# Recognition of a DUF1667 domain-containing protein by a nanobody

The target is a DUF1667 domain-containing protein from Atribacterota.

Target sequence: MSSVGKNTSTFSEVFCIVCPLGCRIGVEQGSDGLVLRGGCPRGQEYARQEVTSPCRVVTTTIRILGGEIPRLPVRTSAPFPRERIFELMEFLRTFEVTAPVRRGEVLVEDLLGTGIHLVATRTIRRLEKEEEGSAGA

Starting nanobody, numbered sequentially along the chain: QVQLQESGGGLVQAGGSLRLSCAASERTFSSLEMGWYRQAPGKEREFVATINKYGRTFYADSVKGRFTISRDNAKNTVYLQMNSLKPEDTAVYYCAAFDYTRRSGKTYWGQGTQVTVSS

Predicted starting complex, target first:
């Protein structure tokens, strides 16, 4: 990222993360849309998404009640709109589920009206506080 | 099951105002996050505004400063006050309720109300 404000240039640079090479991709506003320079086709598609309407899979944890551990790893089922991630995190801050939960289980369908789901990425079993009731038999 | 009924749509001249209402059939209305979305012909449904159960509001950039979402938990109703309307606000406006109090959260949609802004 090296924007040296010499002129009224509208270009920017994005570093590609698709592969280990980390190619630098130039992005400029042209008359018929964005002009991309450098990198590979996959890297250029990554850069286009980052500067126009970036979406990304959100991964985080939420509270889980009655589980072996108190936090459940979750992810969005598809790239989530970047401009709405703050709203998503506010919702998730107070959202909770009850154990047990299986990896891959859909916890929320059509999350915030986006068509994207909230999915558990780990199985968490129910914590049994007293074993004598179950007798271990 | 949450049932949602929108009202208040209609035809208005540019610069005018409308107030949309959405009545919900849910006793736990106060625990829902409520929202408004809109869909213009040939376009995908787009986010307009939401209000969470604590009253915090979120707006699309295109409507900030012109639209205000509010809720009245005693009446199980969410409102959208639309001021300084523009022709590009023309769309079907949908009320949404996000019921995330259950293990598998669910989104409910109303049938929509038409808003038409003429120049």
């Amino acid at each position: 990222m090296s924007s040296v404000g010499k002129n009224t240039s509208t270009f920017s640079e994005v570093f590609c993360i698709v592969c280990p090479l980390g190619c630098r991709i130039g992005v400029e506003q042209g008359s018929d849309g964005l002009v991309l320079r450098g990198g590979c086709p996959r890297g250029q598609e990554y850069a286009r998404q980052e500067v126009t309407s970036p979406c990304r899979v959100v991964t985080t944890t939420i509270r889980i009640l009655g589980g072996e551990i108190p936090r459940l790893p979750v992810r969005t089922s598809a790239p989530f709109p970047r401009e709405r991630i703050f709203e998503l995190m506010e919702f998730l801050r107070t959202f909770e589920v009850t154990a047990p939960v299986r990896r891959g289980e859909v916890l929320v369908e059509d999350l915030l009206g986006t068509g994207i789901h909230l999915v558990a990425t780990r199985t968490i079993r129910r914590l049994e506080k007293e074993e004598e009731g179950s007798a271990g038999a | 099951q949450v049932q949602l009924q929108e009202s208040g749509g209609g035809l208005v001249q540019a610069g005018g105002s409308l107030r949309l209402s959405c009545a919900a059939s849910e006793r736990t209305f106060s625990s829902l996050e409520m929202g408004w979305y809109r869909q213009a012909p040939g376009k995908e449904r787009e986010f307009v505004a939401t209000i969470n159960k604590y009253g915090r509001t979120f707006y699309a950039d295109s409507v900030k400063g012109r639209f205000t979402i509010s809720r009245d938990n005693a009446k199980n109703t969410v409102y959208l006050q639309m001021n300084s309307l523009k022709p590009e606000d023309t769309a079907v406006y949908y009320c949404a309720a996000f019921d995330y109090t259950r293990r598998s959260g669910k989104t409910y949609w109303g049938q929509g109300t038409q808003v038409t802004v003429s120049s």

All structures and binding effects described here are computed rather than measured.

## Round 1: R103Y and S104W

The CDR3 mutations R103Y and S104W are predicted to impair binding. In the starting design, binder R103 forms a salt bridge with target E105 and a hydrogen bond to the backbone of target P100, while binder S104 only grazes target L107.

Tyrosine cannot supply arginine's positive charge, and tryptophan needs much more room than serine. Either could be responsible, but the variant cannot be placed reliably on the target, so its contacts are unknown. The starting design remains the baseline.

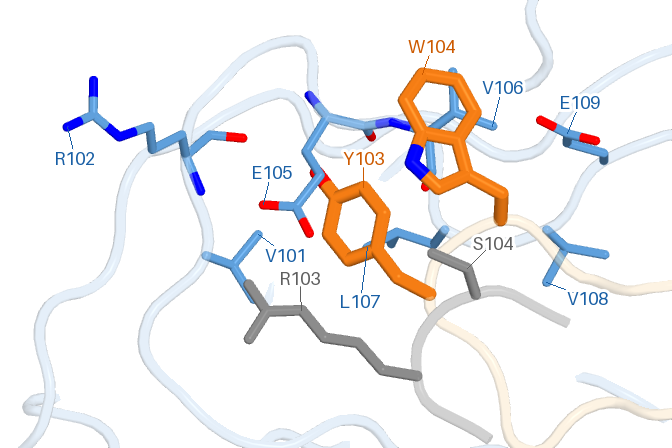
R103Y and S104W are overlaid on the earlier pose near target E105, L107 and E109, with old side chains gray, new ones orange and target residues blue. These views use one predicted model apiece and draw its polar contacts as dashes; a bond that most other predictions lack is treated as absent in the text.

## Round 2: E33Y and G105A

With E33Y in CDR1 and G105A in CDR3, the modelled interaction gets much stronger. Binder E33 lies close to another negative charge, E87 on the target's helix. Tyrosine removes that pairing and rests against target F91. Binder G105 only brushes the target's L107–E109 strand, whereas alanine contacts V108 and makes a backbone-to-backbone hydrogen bond with E109.

Relief of repulsion, added nonpolar contact and closer strand pairing may all contribute, although their shares cannot be separated. Both mutations enter the baseline.

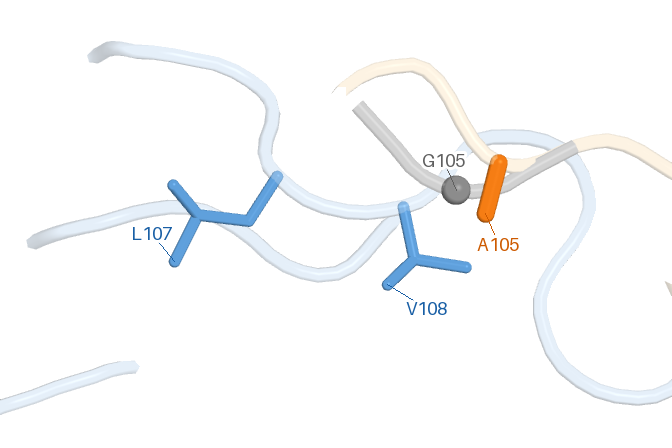
G105A is shown beside target L107 and V108.

## Round 3: F98Q and T107Q

Predicted affinity decreases when CDR3 receives F98Q and T107Q. Binder F98 lies against target L112 and G113, and glutamine trades these contacts for a hydrogen bond to the backbone of target E109. Binder T107 both touches target D110 and bonds to its backbone, while Q107 bonds to the backbone of target G113 instead.

The new hydrogen bonds apparently do not repay the lost packing, perhaps because polar groups must give up water to form them. Neither mutation is kept.

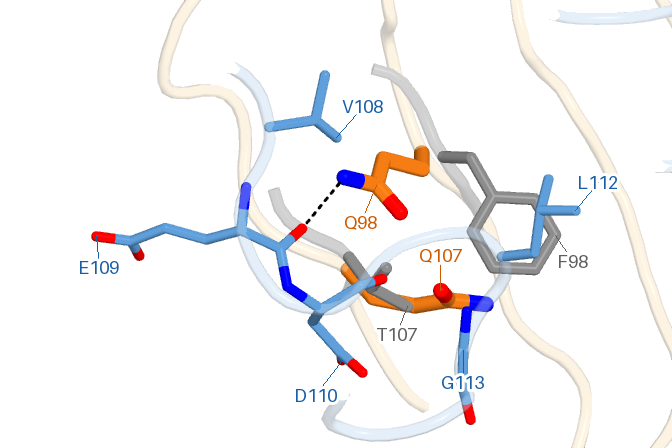
F98Q and T107Q appear with target E109, D110, L112 and G113.

## Round 4: F58W, R103K and A105D

Combining F58W in CDR2 with R103K and A105D in CDR3 is predicted to be strongly deleterious. In the baseline, binder F58 covers F86, E87 and E90 of the target helix. Binder R103 reaches target E105 and the backbone of target T98 and P100, and binder A105 sits against target V108.

The variant has no dependable binding geometry. Lysine keeps the charge but lacks arginine's broad hydrogen-bonding group, and aspartate would bring a negative charge beside the target's nonpolar V108 and acidic E109. These are plausible costs, but no mutation can be singled out. The baseline stands.

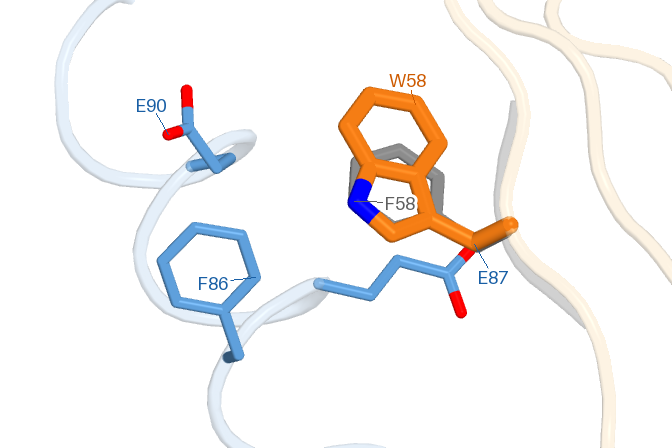
F58W is superimposed on the earlier pose beside target F86, E87 and E90.

## Round 5: K53S and F98L

The variant carrying K53S in CDR2 and F98L in CDR3 ranks better. Binder position 53 makes no lasting contact with either side chain. At position 98, leucine exchanges phenylalanine's contacts with target L112 and G113 for F91 and V108. Binder Y100 also adjusts, gaining target F95 while losing V108, L112 and its hydrogen bond to the L112 backbone.

Leucine may fit well on the nonpolar surface between the target's helix and strand, though an indirect effect of K53S remains possible. Both mutations are carried forward.

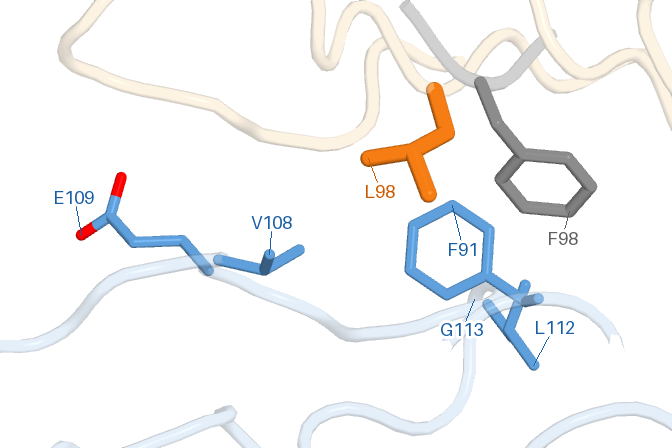
F98L is shown among target F91, V108, L112 and G113.

## Round 6: F58L and T107D

F58L in CDR2 and T107D in CDR3 make the modelled interaction much weaker, and the nanobody's placement becomes uncertain. Leucine offers less surface than the binder's F58 ring, which spans target F86, E87 and E90. Aspartate replaces a neutral threonine that touches target D110, so it could introduce charge repulsion. Either change may account for the loss, and both are discarded.

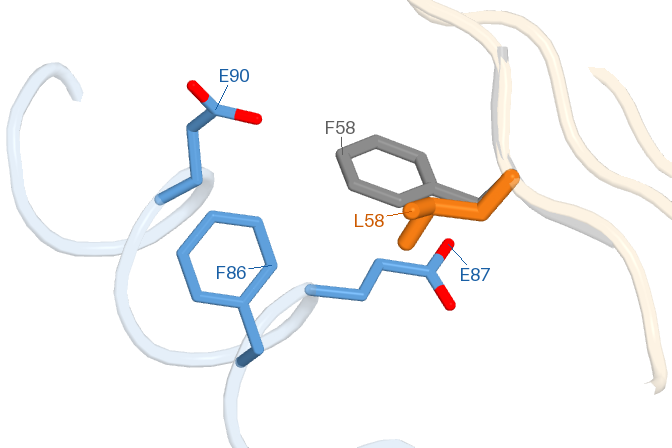
F58L is overlaid on the earlier pose with target F86, E87 and E90.

## Round 7: S31T, Y33I and F58W

Predicted affinity increases with S31T and Y33I in CDR1 and F58W in CDR2. Binder position 31 has no persistent contact before or after. I33 retains tyrosine's nonpolar partners, target F91 and L112, but gives up its contact and hydrogen bond with target E87. W58 lies over target E87 and E90 and no longer reaches F86. Elsewhere, binder T50 gains packing against target E87, and binder L98 against target L112.

The combination may let neighbouring side chains settle more closely, and all three mutations join the baseline. F58W also belongs to the rejected set of round 4, which shows that a combination's outcome need not apply to each member.

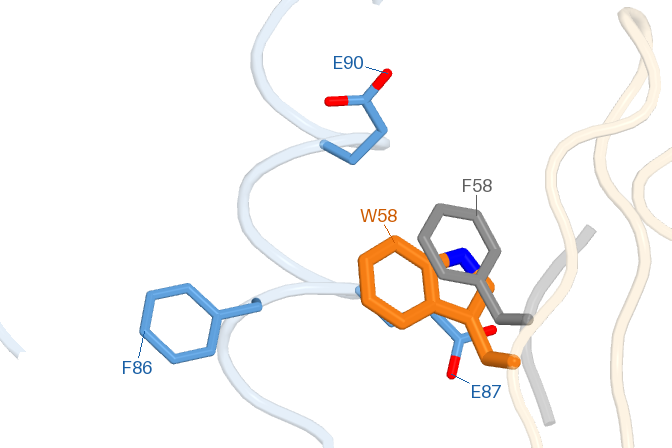
F58W is shown against target F86, E87 and E90.

## Round 8: T50H and K106S

Introducing T50H in CDR2 and K106S in CDR3 gives a design that ranks far worse. Histidine keeps threonine's hydrogen bond and packing with target E87 and also reaches target L112. Serine loses the contact that binder K106 makes with target E109.

The nanobody shifts, separating binder I33 from target L112 and binder L98 from target F91, and breaking the hydrogen bond from framework Y37 to target R84. Binder D61 approaches the like-charged target E83, although binder Y100 regains target V108 and L112. Histidine's bulk or the loss of lysine beside an acidic residue could drive this rearrangement. The baseline is unchanged.

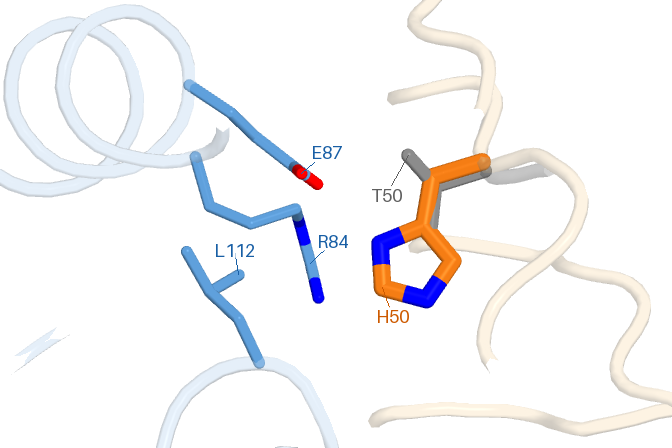
T50H appears with target R84, E87 and L112.

## Round 9: I33T and A105G

Together, I33T in CDR1 and A105G in CDR3 are predicted to be deleterious. The smaller, more polar T33 loses isoleucine's contacts with target F91 and L112. G105 keeps the backbone hydrogen bond to target E109 and adds one to target L107, but has no methyl group to set against V108.

Binder L98 also loses target F91, and binder K106 and T107 lose their links to target E109, while binder Y100 recovers target V108 and L112. The lost contacts seem to outweigh those gained, and neither mutation is retained.

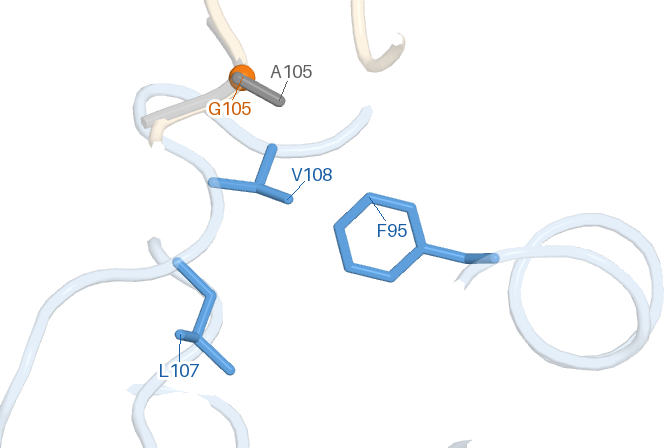
A105G is shown near target F95, L107 and V108.

## Round 10: I33Y, L98I and R103L

With I33Y in CDR1 and L98I and R103L in CDR3, predicted affinity decreases sharply. No reliable complex emerges. In the baseline, binder I33 and L98 both meet target F91 and L112, and changing their shapes together could disturb that fit.

Tyrosine at 33 is tolerated in earlier baselines, however. R103L is a plausible cause, since a leucine side chain can neither pair with target E105 nor hydrogen-bond to the backbone of target T98 and P100, but its effect is not isolated. The baseline stays.

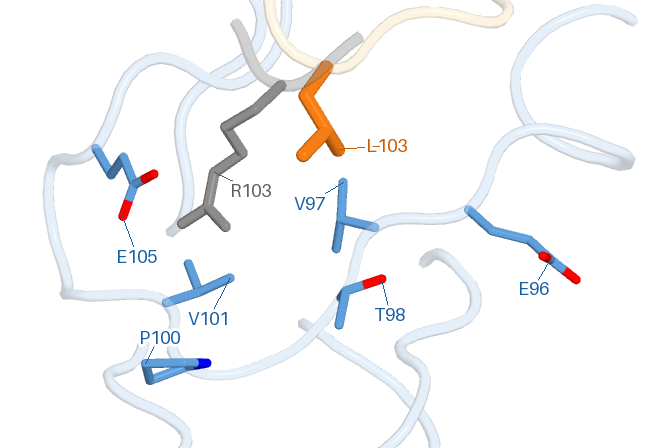
R103L is shown with target T98, P100, V101 and E105.

## Round 11: W58R and L98Y

The pair W58R in CDR2 and L98Y in CDR3 is predicted to impair binding severely. The nanobody adopts a different pose. Binder position 58 leaves target E87 and E90, and the arginine instead contacts target F95 and V108 and forms a salt bridge with E109. Binder position 98 moves from target F91 and L112 to E109 and H117.

Arginine might seem a natural partner for the helix's glutamates, yet it does not stay with them here. The new contacts apparently cannot replace the original fit, and both mutations are dropped.

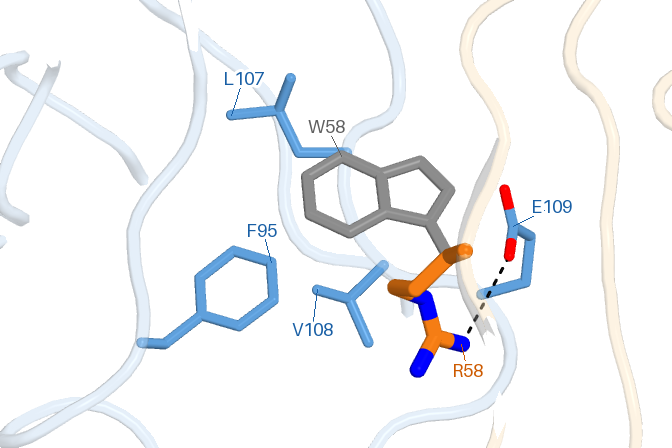
W58R is shown near target F95, V108 and E109, with the old binder superimposed on the new pose.

## Round 12: I33E and W58F

Restoring two starting residues, through I33E in CDR1 and W58F in CDR2, makes the modelled interaction far weaker. The variant's orientation is unresolved. Phenylalanine offers a smaller ring to target E87 and E90, but serves in several earlier baselines. Glutamate is therefore the likelier problem: it puts a charge where binder I33 meets target F91 and L112, and could renew the repulsion with target E87. Neither reversion is kept.

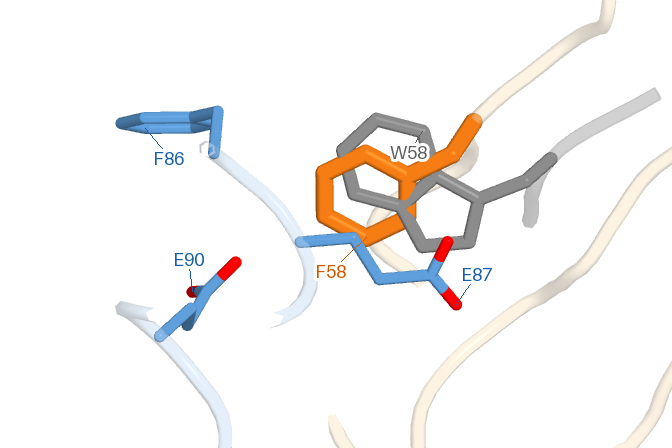
W58F appears beside target F86, E87 and E90.

## Round 13: T50V and N52S

The CDR2 double mutant T50V and N52S ranks far worse, and its position on the target is uncertain. Valine resembles threonine in shape but lacks the hydroxyl group suited to binder T50's hydrogen bond with target E87. Binder N52 only skims target E90, so loss of that hydroxyl is the more natural explanation, though N52S cannot be excluded. The baseline is retained.

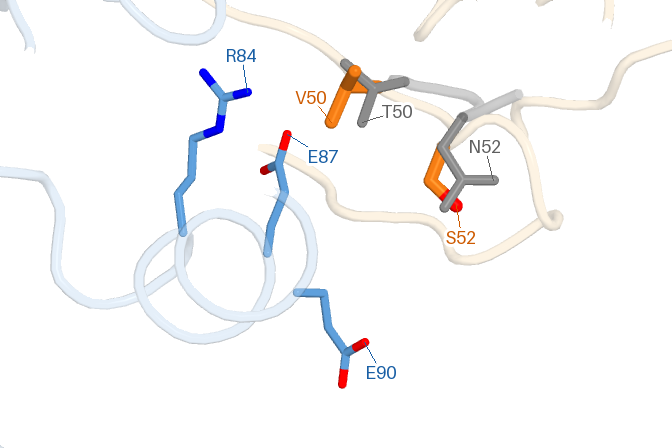
T50V and N52S are shown with target R84, E87 and E90.

## Round 14: N52R and Y54H

N52R and Y54H, both in CDR2, lower the predicted affinity. Asparagine's marginal contact with target E90 gives way to equally glancing arginine contacts with target E90, F91 and T94, without a salt bridge. Histidine loses the hydrogen bond from binder Y54 to target E90.

The pose shifts with effects resembling round 8: binder I33 loses target L112, binder Y37 loses its bond to target R84, and binder D61 nears target E83. Binder T50 also loses packing against target E87. Binder Y100's return to target V108 and L112 apparently does not compensate, so the baseline holds.

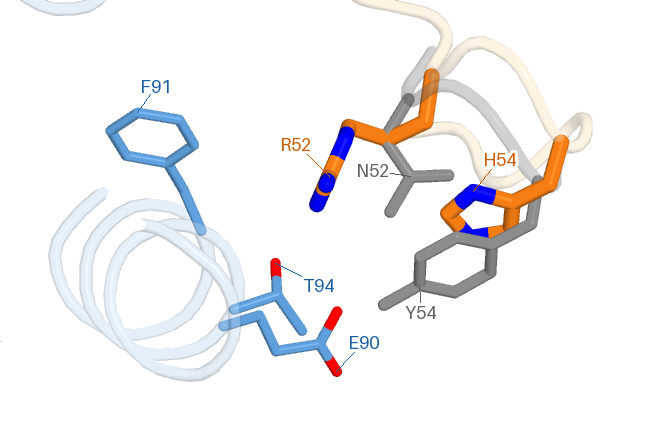
N52R and Y54H appear near target E90, F91 and T94.

## Round 15: Y100L and K106R

The CDR3 mutations Y100L and K106R are predicted to be highly deleterious. In the baseline, binder Y100 nestles against target F91 and F95, and binder K106 lies along target E109. Leucine may be too small to span those aromatic rings, while arginine keeps the charge but changes the shape. With no trustworthy model of the complex, the cause remains open. Neither mutation is adopted.

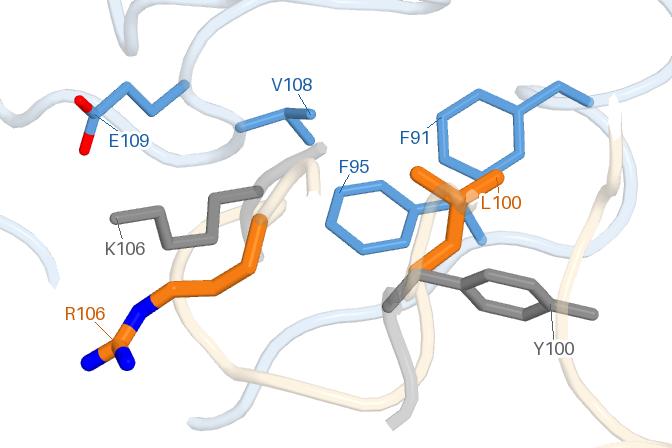
Y100L and K106R are overlaid on the earlier pose with target F91, F95, V108 and E109.

## The resulting design

The best design is the baseline established in round 7: QVQLQESGGGLVQAGGSLRLSCAASERTFSTLIMGWYRQAPGKEREFVATINSYGRTWYADSVKGRFTISRDNAKNTVYLQMNSLKPEDTAVYYCAALDYTRRSAKTYWGQGTQVTVSS

It carries S31T, E33I, K53S, F58W, F98L and G105A. It ranks far better than the starting nanobody, and its interface is predicted with confidence.

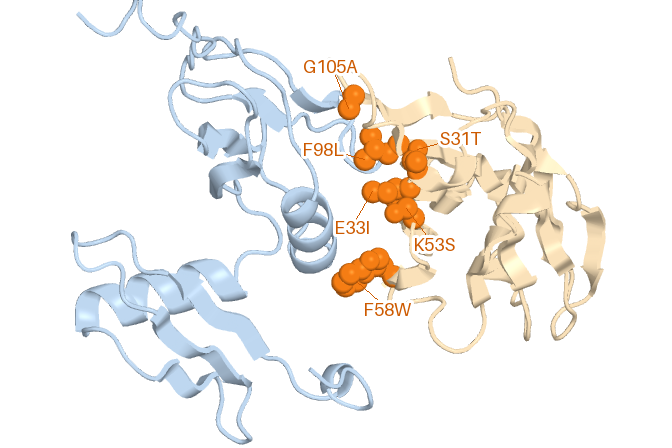
The whole final complex shows the target in pale blue and the binder in pale orange, with side chains that differ from the start as orange spheres.

## What the target wants from a binder

The predictions favor nonpolar side chains over target F91, F95, V108 and L112: isoleucine at binder 33, leucine at 98, tyrosine at 100 and alanine at 105. Against the target's acidic E87 and E90, they favor an aromatic ring at binder 58, hydroxyl groups at 50 and 54, and the salt bridge from R56.

In CDR3, the favored arrangement keeps R103 paired with target E105, K106 beside target E109, and a neutral T107 beside target D110. The backbones of binder A105 and T107 pair with that of target E109. Framework Y37, F47 and W109 add contacts around target R84, D110, L112 and G113, though these binder positions, like R56, are never varied.

The predictions disfavor designs with acidic residues at binder 33, 105 or 107, polar replacements such as T33 or Q98, or substitutions of T50 or R103. Because every round changes several residues, these preferences are inferred from combinations. Overall, they favor preserving nonpolar packing and compatible charges over adding a hydrogen bond or salt bridge at their expense.